# A helical minibinder on a Luteibacter phage Gp36 family protein

The surface covered by the binder had two parts: a loop displaying a lysine and a tryptophan, and a helical face mixing small, aliphatic, polar and charged side chains. It belonged to a phage Gp36 family protein from Luteibacter, and the binder had 92 residues.

Target sequence: MQITAAQLVTRFGAEEIAAIAVPKWLDPLTPDQMSAAANGDDLSQWADAAKLSAQSALSRIETVSGRAATELAYYLRFRAPTADAPVWLPDDTLELARYHLYDAAGNADSTVRLRYQDVIKRLKALMDEDAANGVSEGDKGGAPVVISNPRVFSRNTLRRW

Starting binder: SSEFARALQERFGGVRGTRESMREFIDFAVAELRRLLRREPSYEEIRRAMLAAYRLFMRLLAGAGSPNADEIQKAFIRRMDEIVEAAERASQ

Backbone model:
């Protein structure tokens, strides 16, 4: 799953995302500018400084989206390819990306870190449950199903959220 | 500084629009700043130099007509961000 800047702005607000995604060494973006950039609006008429800030913010968002996707792939690696995504997973995925923006900006406080830890805790619980279910399905005596060849599962992706 | 900008223009006045030429441009800009100052630049000096280098590089890239200009610009922005953030960490 790929996290977009538009999703982050919608979930957390343009003011917050601009504050953590725009590098502090560049001019800040207004919330309207952040929203326009996140939505893919044409920036060709913007002043050069604002254009640079917007492009830099989008680049940082792309980087943290990749980190969040890698973290998810790790925690989802035991998940059956046919399993539906938990209903909480899209929101928690956005929380991962937000934490990494705060961390990159040097602004991660205790509240942001606690929310990140809660997300990781839920992901770890899901991973542990998926690993246990795989062992239980493959090795329980007395199951009515004839034990067959182990199926190879892709644990890296879910078909849909 | 205008001396800094002239040095970049003279060295790279016929810039080819490639990632390799972008990396050479940024590395030369940092080296030239050190040479002109005769000391390690401060965080603010690095920040200003990177902004000046970016503006010049974008003009040269536009003149070169590279088909990959967007990707090269993106790479330049990432490299600038790395350099300035490293300078900030070193200043603490």
């Amino acid at each position: 799953m790929q996290i977009t800047a538009a999703q982050l702005v919608t979930r957390f607000g343009a003011e917050e995302i601009a504050a953590i995604a725009v590098p502090k060494w560049l001019d800040p973006l207004t919330p309207d500018q952040m929203s326009a950039a996140a939505n893919g609006d044409d920036l060709s008429q913007w002043a050069d400084a604002a254009k640079l800030s917007a492009q830099s913010a989008l680049s940082r968002i792309e980087t943290v989206s990749g980190r969040a996707a890698t973290e998810l792939a790790y925690y989802l690696r035991f998940r059956a390819p046919t399993a539906d995504a938990p209903v909480w997973l899209p929101d928690d995925t956005l929380e991962l990306a937000r934490y990494h923006l705060y961390d990159a900006a040097g602004n991660a406080d205790s509240t942001v870190r606690l929310r990140y830890q809660d997300v990781i805790k839920r992901l770890k619980a899901l991973m542990d449950e998926d690993a246990a279910n795989g062992v239980s399905e493959g090795d329980k005596g007395g199951a009515p199903v004839v034990i067959s060849n182990p199926r190879v599962f892709s644990r890296n992706t879910l078909r849909r959220w | 500084s205008s001396e800094f900008a002239r040095a970049l223009q003279e060295r790279f006045g016929g810039v080819r629009g490639t990632r390799e030429s972008m990396r050479e441009f940024i590395d030369f800009a940092v080296a030239e700043l050190r040479r002109l100052l005769r000391r390690e630049p401060s965080y603010e000096e690095i920040r200003r130099a990177m902004l000046a280098a970016y503006r010049l590089f974008m003009r040269l890239l536009a003149g070169a007509g590279s088909p990959n200009a967007d990707e090269i610009q993106k790479a330049f922005i990432r490299r600038m961000d790395e350099i300035v953030e490293a300078a900030e960490r070193a200043s603490q």

The structures and effects on binding described here were all estimated by computation, and none was measured.

In the starting model, binder R47 and L51 on helix 3 and M80 and V84 on helix 4 gathered around target W25. Binder Y54 and I77 rested on target L52, and Q73 hydrogen-bonded to target Q55. Salt bridges joined binder K74 to target E62, D81 and E85 to target R60, and E88 to target K24. Each variant was made from the best design up to that point, the incumbent, and compared with it.

## Around the tryptophan loop

For Y43E, the predicted binding outlook was strongly negative. The tyrosine, early in helix 3, had only grazed target W25, yet with glutamate there the binder had no reliable placement. Putting a charge near an indole ring may have been costly in this pose, but so faint a contact hardly explained so large an effect. The starting design remained the incumbent.

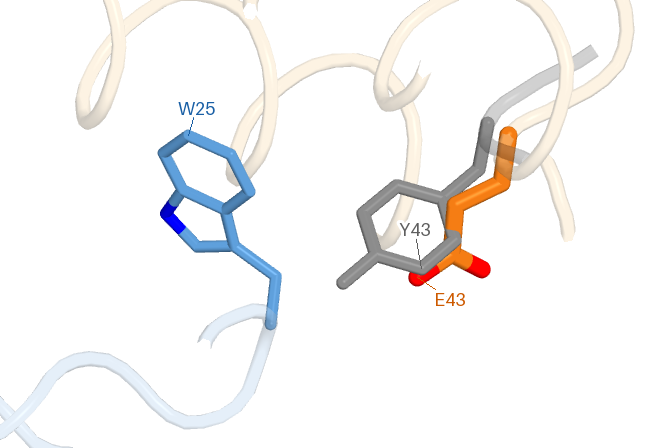
Binder change Y43E beside target W25, with the old side chain gray, the new one orange and target residues blue. Only one of the repeated predictions is pictured each time, with dashes for its possible hydrogen bonds; the text follows the consensus of the predictions, so the two can differ.

The D27A variant was predicted to bind more strongly than the incumbent, and it was carried forward. Binder position 27, in helix 2, made no lasting contact as either aspartate or alanine, although binder M80 now reached target L52. Alanine favors helices more than aspartate does, so the benefit may have come through the binder's own fold.

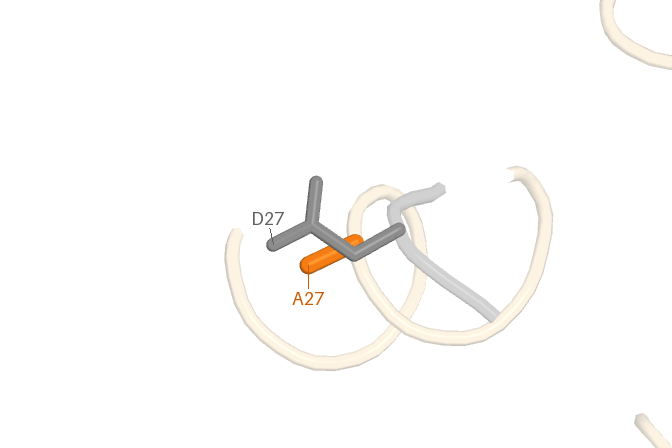
Binder change D27A, with no target residue near enough to draw.

The binder with D81N was expected to bind less avidly than the incumbent, and was set aside. The aspartate, in helix 4, had packed against target P23, hydrogen-bonded to W25 and formed a salt bridge with R60. Asparagine packed on W25 and hydrogen-bonded to it and to target S56, but gave up P23 and R60. Binder R78 gained links to target S59 and E62. In this pose, those gains apparently did not repay the lost charge pair.

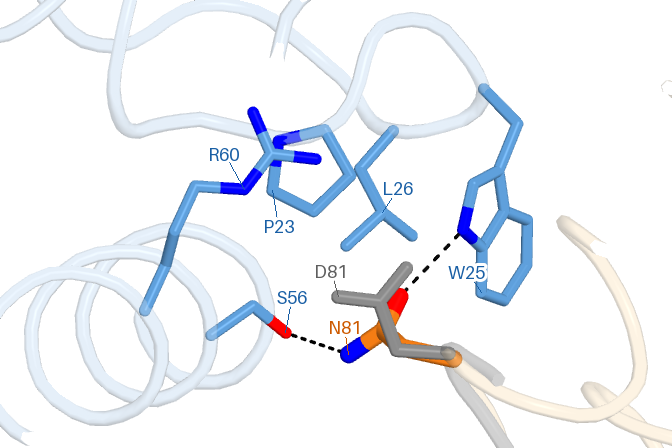
Binder change D81N among target P23, W25, L26, S56 and R60.

Y43E was tried again, now alongside A27, and its predicted outlook was once more strongly negative. A tyrosine that merely brushed target W25 gave way to a glutamate with which no dependable complex emerged. The D27A design stayed in place.

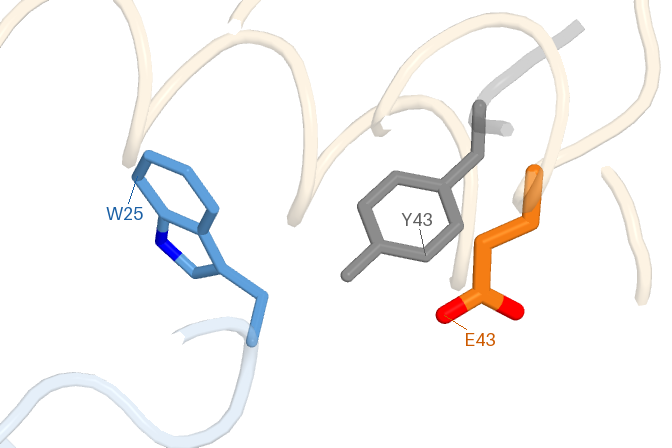
Binder change Y43E next to target W25.

## The turn before helix 3 and the helical face

With E40G, predicted binding was stronger than the incumbent's, and the change was kept. Neither residue at this binder loop position held on to the target, but the pose shifted. Binder Y43 now packed on target K24 and W25, and I46 on W25, while R47, L51 and M80 left the tryptophan. Glycine admits backbone angles that other residues resist, and it may have let helix 3 settle differently against the target loop.

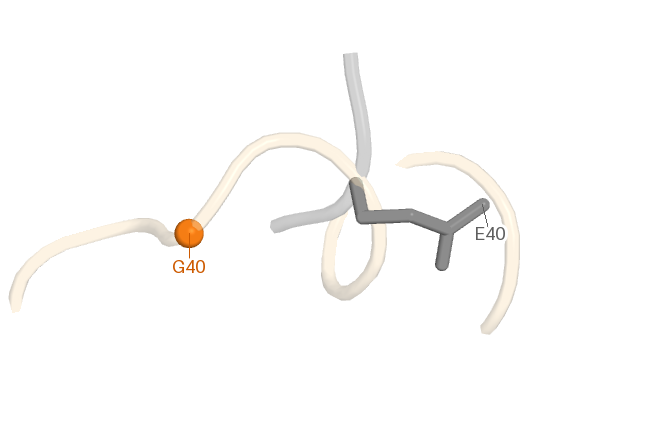
Binder change E40G, with the old binder laid onto the new pose and no target residue close enough to draw.

The binder combining R47F, Y54A, K74P and R78Y was expected to bind far less avidly, and was dropped. In the shifted pose, binder R47 had paired with the target's D27, and Y54 had packed on target D48 and L52. Binder K74 and R78 had both formed salt bridges with target E62, and R78 had also hydrogen-bonded to S59. The variant had no trustworthy pose. It removed positive charges and a broad aromatic surface and put proline into a helix, and any of these could have been responsible.

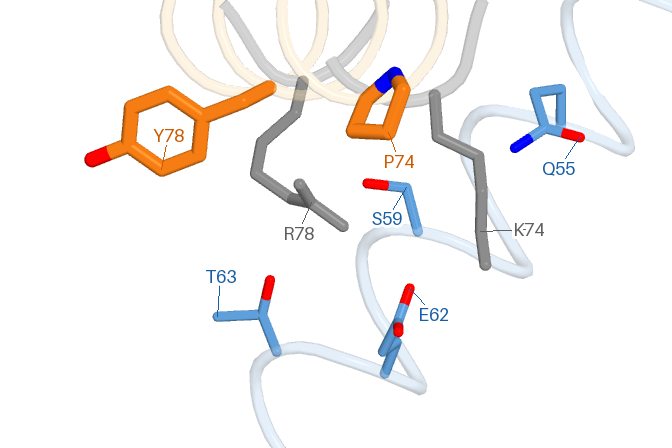
Binder changes R78Y and K74P near target Q55, S59, E62 and T63, with the variant laid onto the earlier design's pose.

For K74M, R78E, V84T and E85P together, all in helix 4, the predicted outlook was strongly negative, and the incumbent stood. The binder docked differently. M74 packed on target S59 and R60 in place of the lysine's bridge to E62, and E78 kept none of the arginine's contacts. T84 only skimmed target W25, where valine had packed, and P85 lost both W25 and the bridge to R60. Lost charge pairing and a helix strained by proline were plausible causes, though they could not be separated.

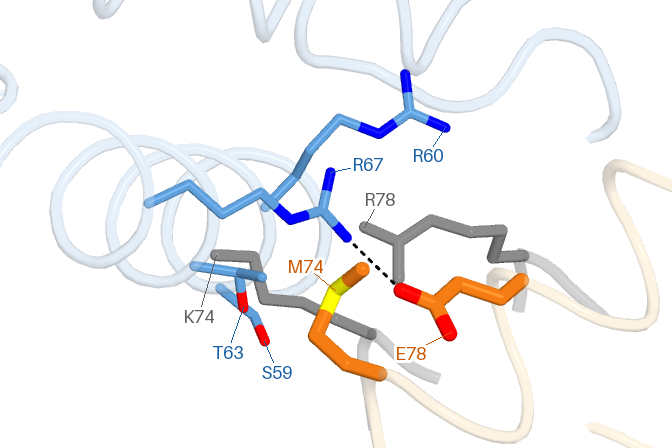
Binder changes K74M and R78E near target S59, R60, T63 and R67, with the old binder laid onto the new pose.

## Helices 3 and 4, in and around the contact surface

The E82A variant's predicted binding was on par with the incumbent's, and it was not adopted. Although position 82 lay in helix 4 next to the contacting D81, neither glutamate nor alanine engaged the target steadily, so its charge seemed dispensable.

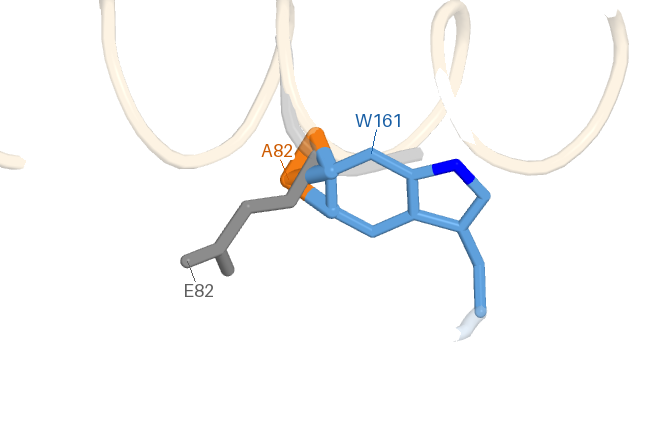
Binder change E82A, with target W161 nearby.

The binder with S91H was expected to bind about as avidly as the incumbent, which was retained. At the end of helix 4, serine had no persistent partner, and the larger histidine found none either.

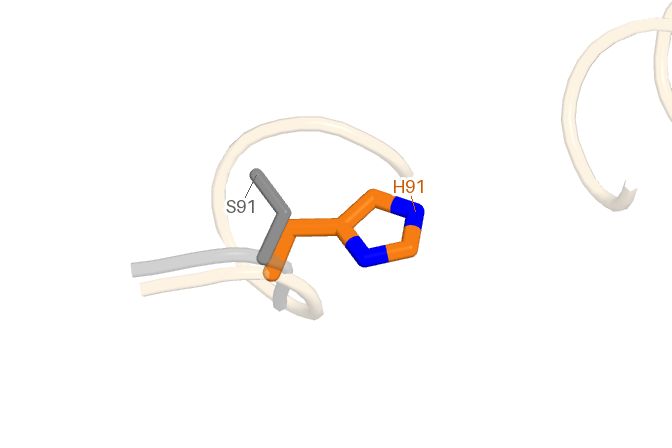
Binder change S91H, with no target residue within drawing distance.

For Y43F, L51Y, Q73Y and D81Y together, the predicted outlook was strongly negative, and the set was discarded. Binder Y43 had packed on target K24 and W25, L51 had lain against D48 and A49, and Q73 had just reached Q55. Binder D81 had packed on target W25 and hydrogen-bonded to it and S56. No credible pose survived. Tyrosines replacing smaller side chains may have crowded the interface, but no single change could be blamed.

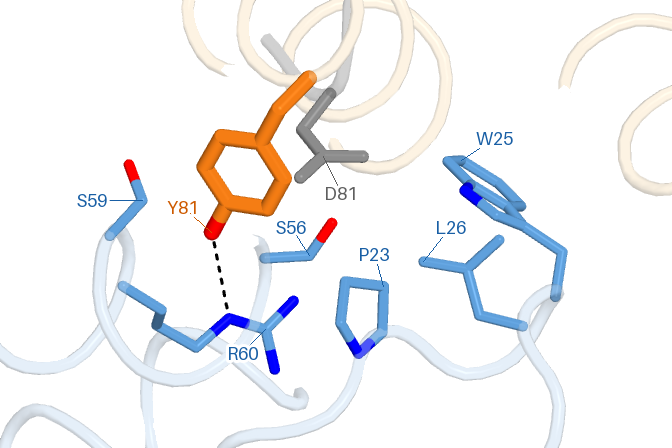
Binder change D81Y among target P23, W25, L26, S56, S59 and R60.

With G63A, predicted binding matched that of the incumbent, and glycine stayed. This position at the far end of helix 3 had no stable target contact before or after, consistent with an added methyl group making little difference.

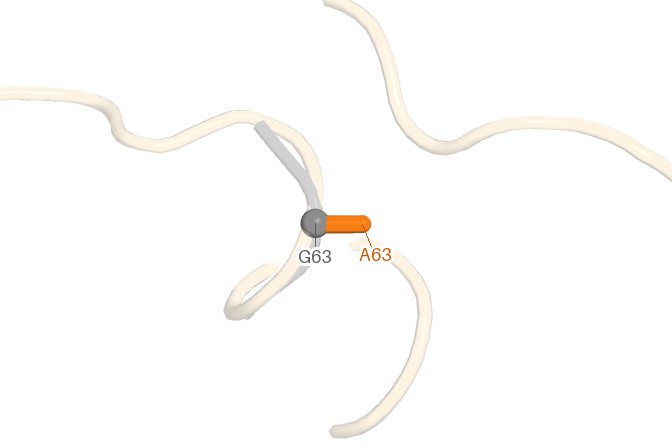
Binder change G63A, with the old binder laid onto the new pose and no target residue near enough to show.

The binder carrying Y43G, L51D, R55Y and E85D was expected to bind far less avidly, and was not kept. It could not be placed reliably. Glycine removed the side chain that had packed on target K24 and W25. Aspartate at binder position 51 put a negative charge where leucine had met target D48, while R55Y removed a salt bridge to that same residue. E85D shortened a side chain that had reached target W25 and R60. Repulsion near D48 was a reasonable but unproven explanation.

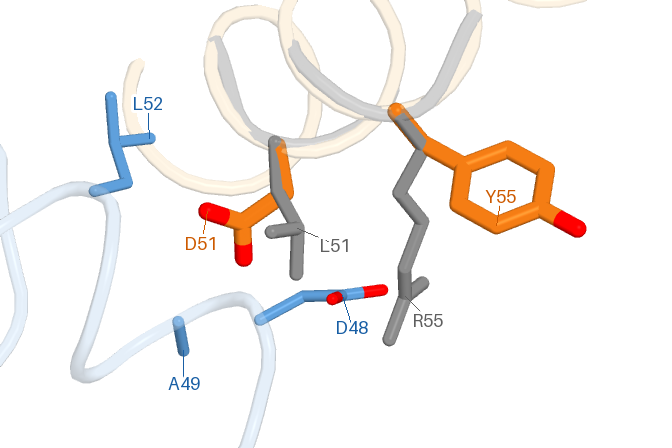
Binder changes L51D and R55Y near target D48, A49 and L52, with the variant laid onto the earlier design's pose.

## The lysine of the loop and the glutamine of the helical face

For R35K, Y43E, D81N and I83A together, the predicted outlook was positive, and this variant became the incumbent. Binder positions 35 and 83 made no steady target contact in either form. E43 gave up the tyrosine's packing on target W25, but still packed on K24 and now formed a salt bridge with it. N81 kept the hydrogen bonds to target W25 and S56, without the packing on W25. Elsewhere, binder E88 paired with target K24, and Y54 gained packing and a hydrogen bond with Q55. Binder I77 left target L52, and R78 left S59 and E62.

Y43E and D81N had each been unfavorable alone, before E40G shifted the pose. Since then, position 43 had lain against target K24, and D81 had no bridge to R60 left to lose. That new setting may explain the reversal, although R35K or I83A could also have contributed.

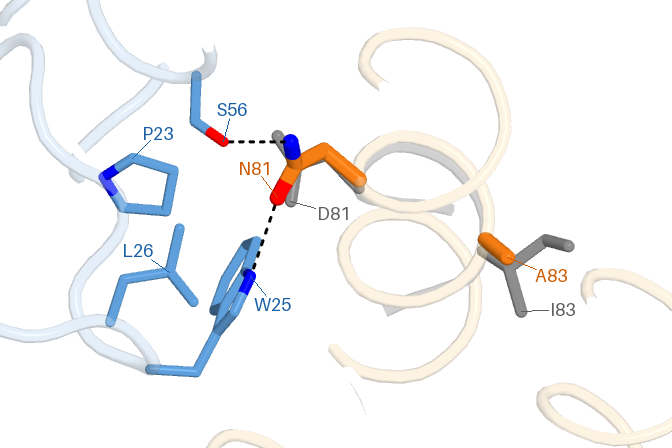
Binder changes D81N and I83A near target P23, W25, L26 and S56.

The variant with E20R, E43Y, Q73N and N81S had predicted binding on par with the incumbent's, and did not replace it. Binder position 20 stayed out of contact. The restored Y43 traded the salt bridge for packing on target K24 and W25, and binder E88 also lost its bridge to K24. N73 hydrogen-bonded to target Q55, where glutamine had packed, while S81 only grazed W25 and S56. Binder L51 gained target L52, and M58 gained D48. Added packing may have offset the lost polar contacts.

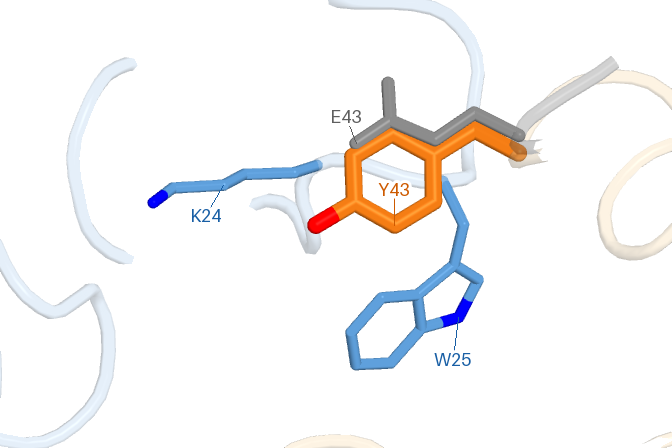
Binder change E43Y beside target K24 and W25.

The binder with E43D, Y54K, Q73E and V84Q was expected to bind less avidly, and the incumbent remained. D43 kept the bridge to target K24 and packed on W25 instead of K24. E73 exchanged packing on target Q55 for a hydrogen bond, and Q84 lay on W25 as valine had. K54 preserved the hydrogen bond to Q55 but lost the tyrosine's packing across target D48, K51, L52 and Q55. Binder M50 also left target L26 and R55 stopped packing on D48, while M22 reached target W161 and L51 reached L52. The missing aromatic ring seemed the likeliest cost, though it was not tested alone.

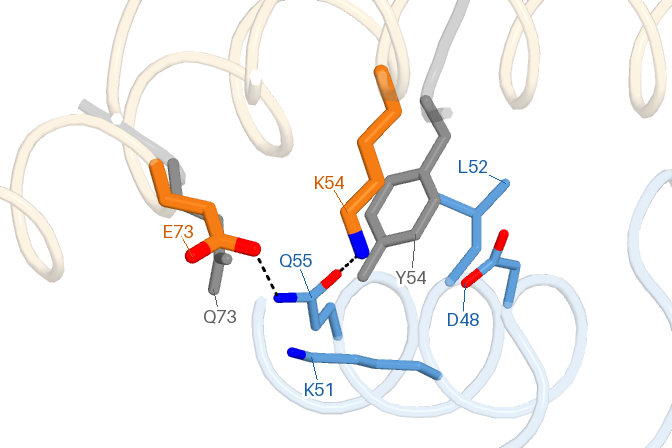
Binder changes Y54K and Q73E near target D48, K51, L52 and Q55.

For E88Q, the predicted outlook was neutral, and glutamate was retained. Its salt bridge to target K24 gave way to glancing contacts with K24 and W25. The bridge apparently added little, perhaps because binder E43 already offered the lysine a partner.

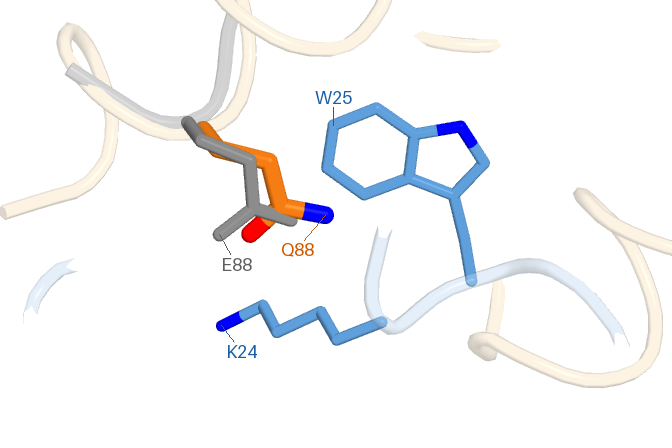
Binder change E88Q beside target K24 and W25.

## The whole interface

The best design carried D27A, R35K, E40G, Y43E, D81N and I83A. It was predicted to bind far better than the starting binder, through a confidently modelled interface.

Final binder: SSEFARALQERFGGVRGTRESMREFIAFAVAELRKLLRRGPSEEEIRRAMLAAYRLFMRLLAGAGSPNADEIQKAFIRRMNEAVEAAERASQ

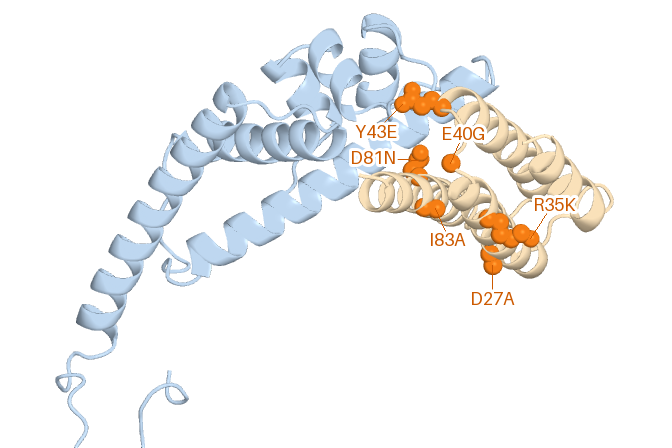
The whole final complex, with the target pale blue, the binder pale orange and side chains that differ from the start as orange spheres.

The predictions favored a binder that spanned the target's loop and helical face with helices 3 and 4. At the loop, target W25 took packing from binder I46, V84 and E85, and target L26 from R47 and M50. A compact polar residue at binder position 81 hydrogen-bonded to W25 and S56. Position 43 suited either a glutamate paired with target K24 or a tyrosine packed on K24 and W25, but glutamate was favored only in the shifted pose and with accompanying changes.

On the helical face, the models favored a broad aromatic side chain at binder position 54, aliphatic ones at 51 and 77, and an amide at 73 against target Q55. Complementary charges completed the fit: binder R47 with target D27, R55 with D48, and E85 with R60. Outside the interface, alanine at binder position 27 and glycine at 40 each improved predicted binding, whereas the changes at 63, 82, 88 and 91 mattered little.

The predictions argued against proline in helix 4, several new tyrosines at contact positions, an acid facing target D48, and loss of the Y54 ring. Each of these cautions rested on changes made in groups, and so remained an inference.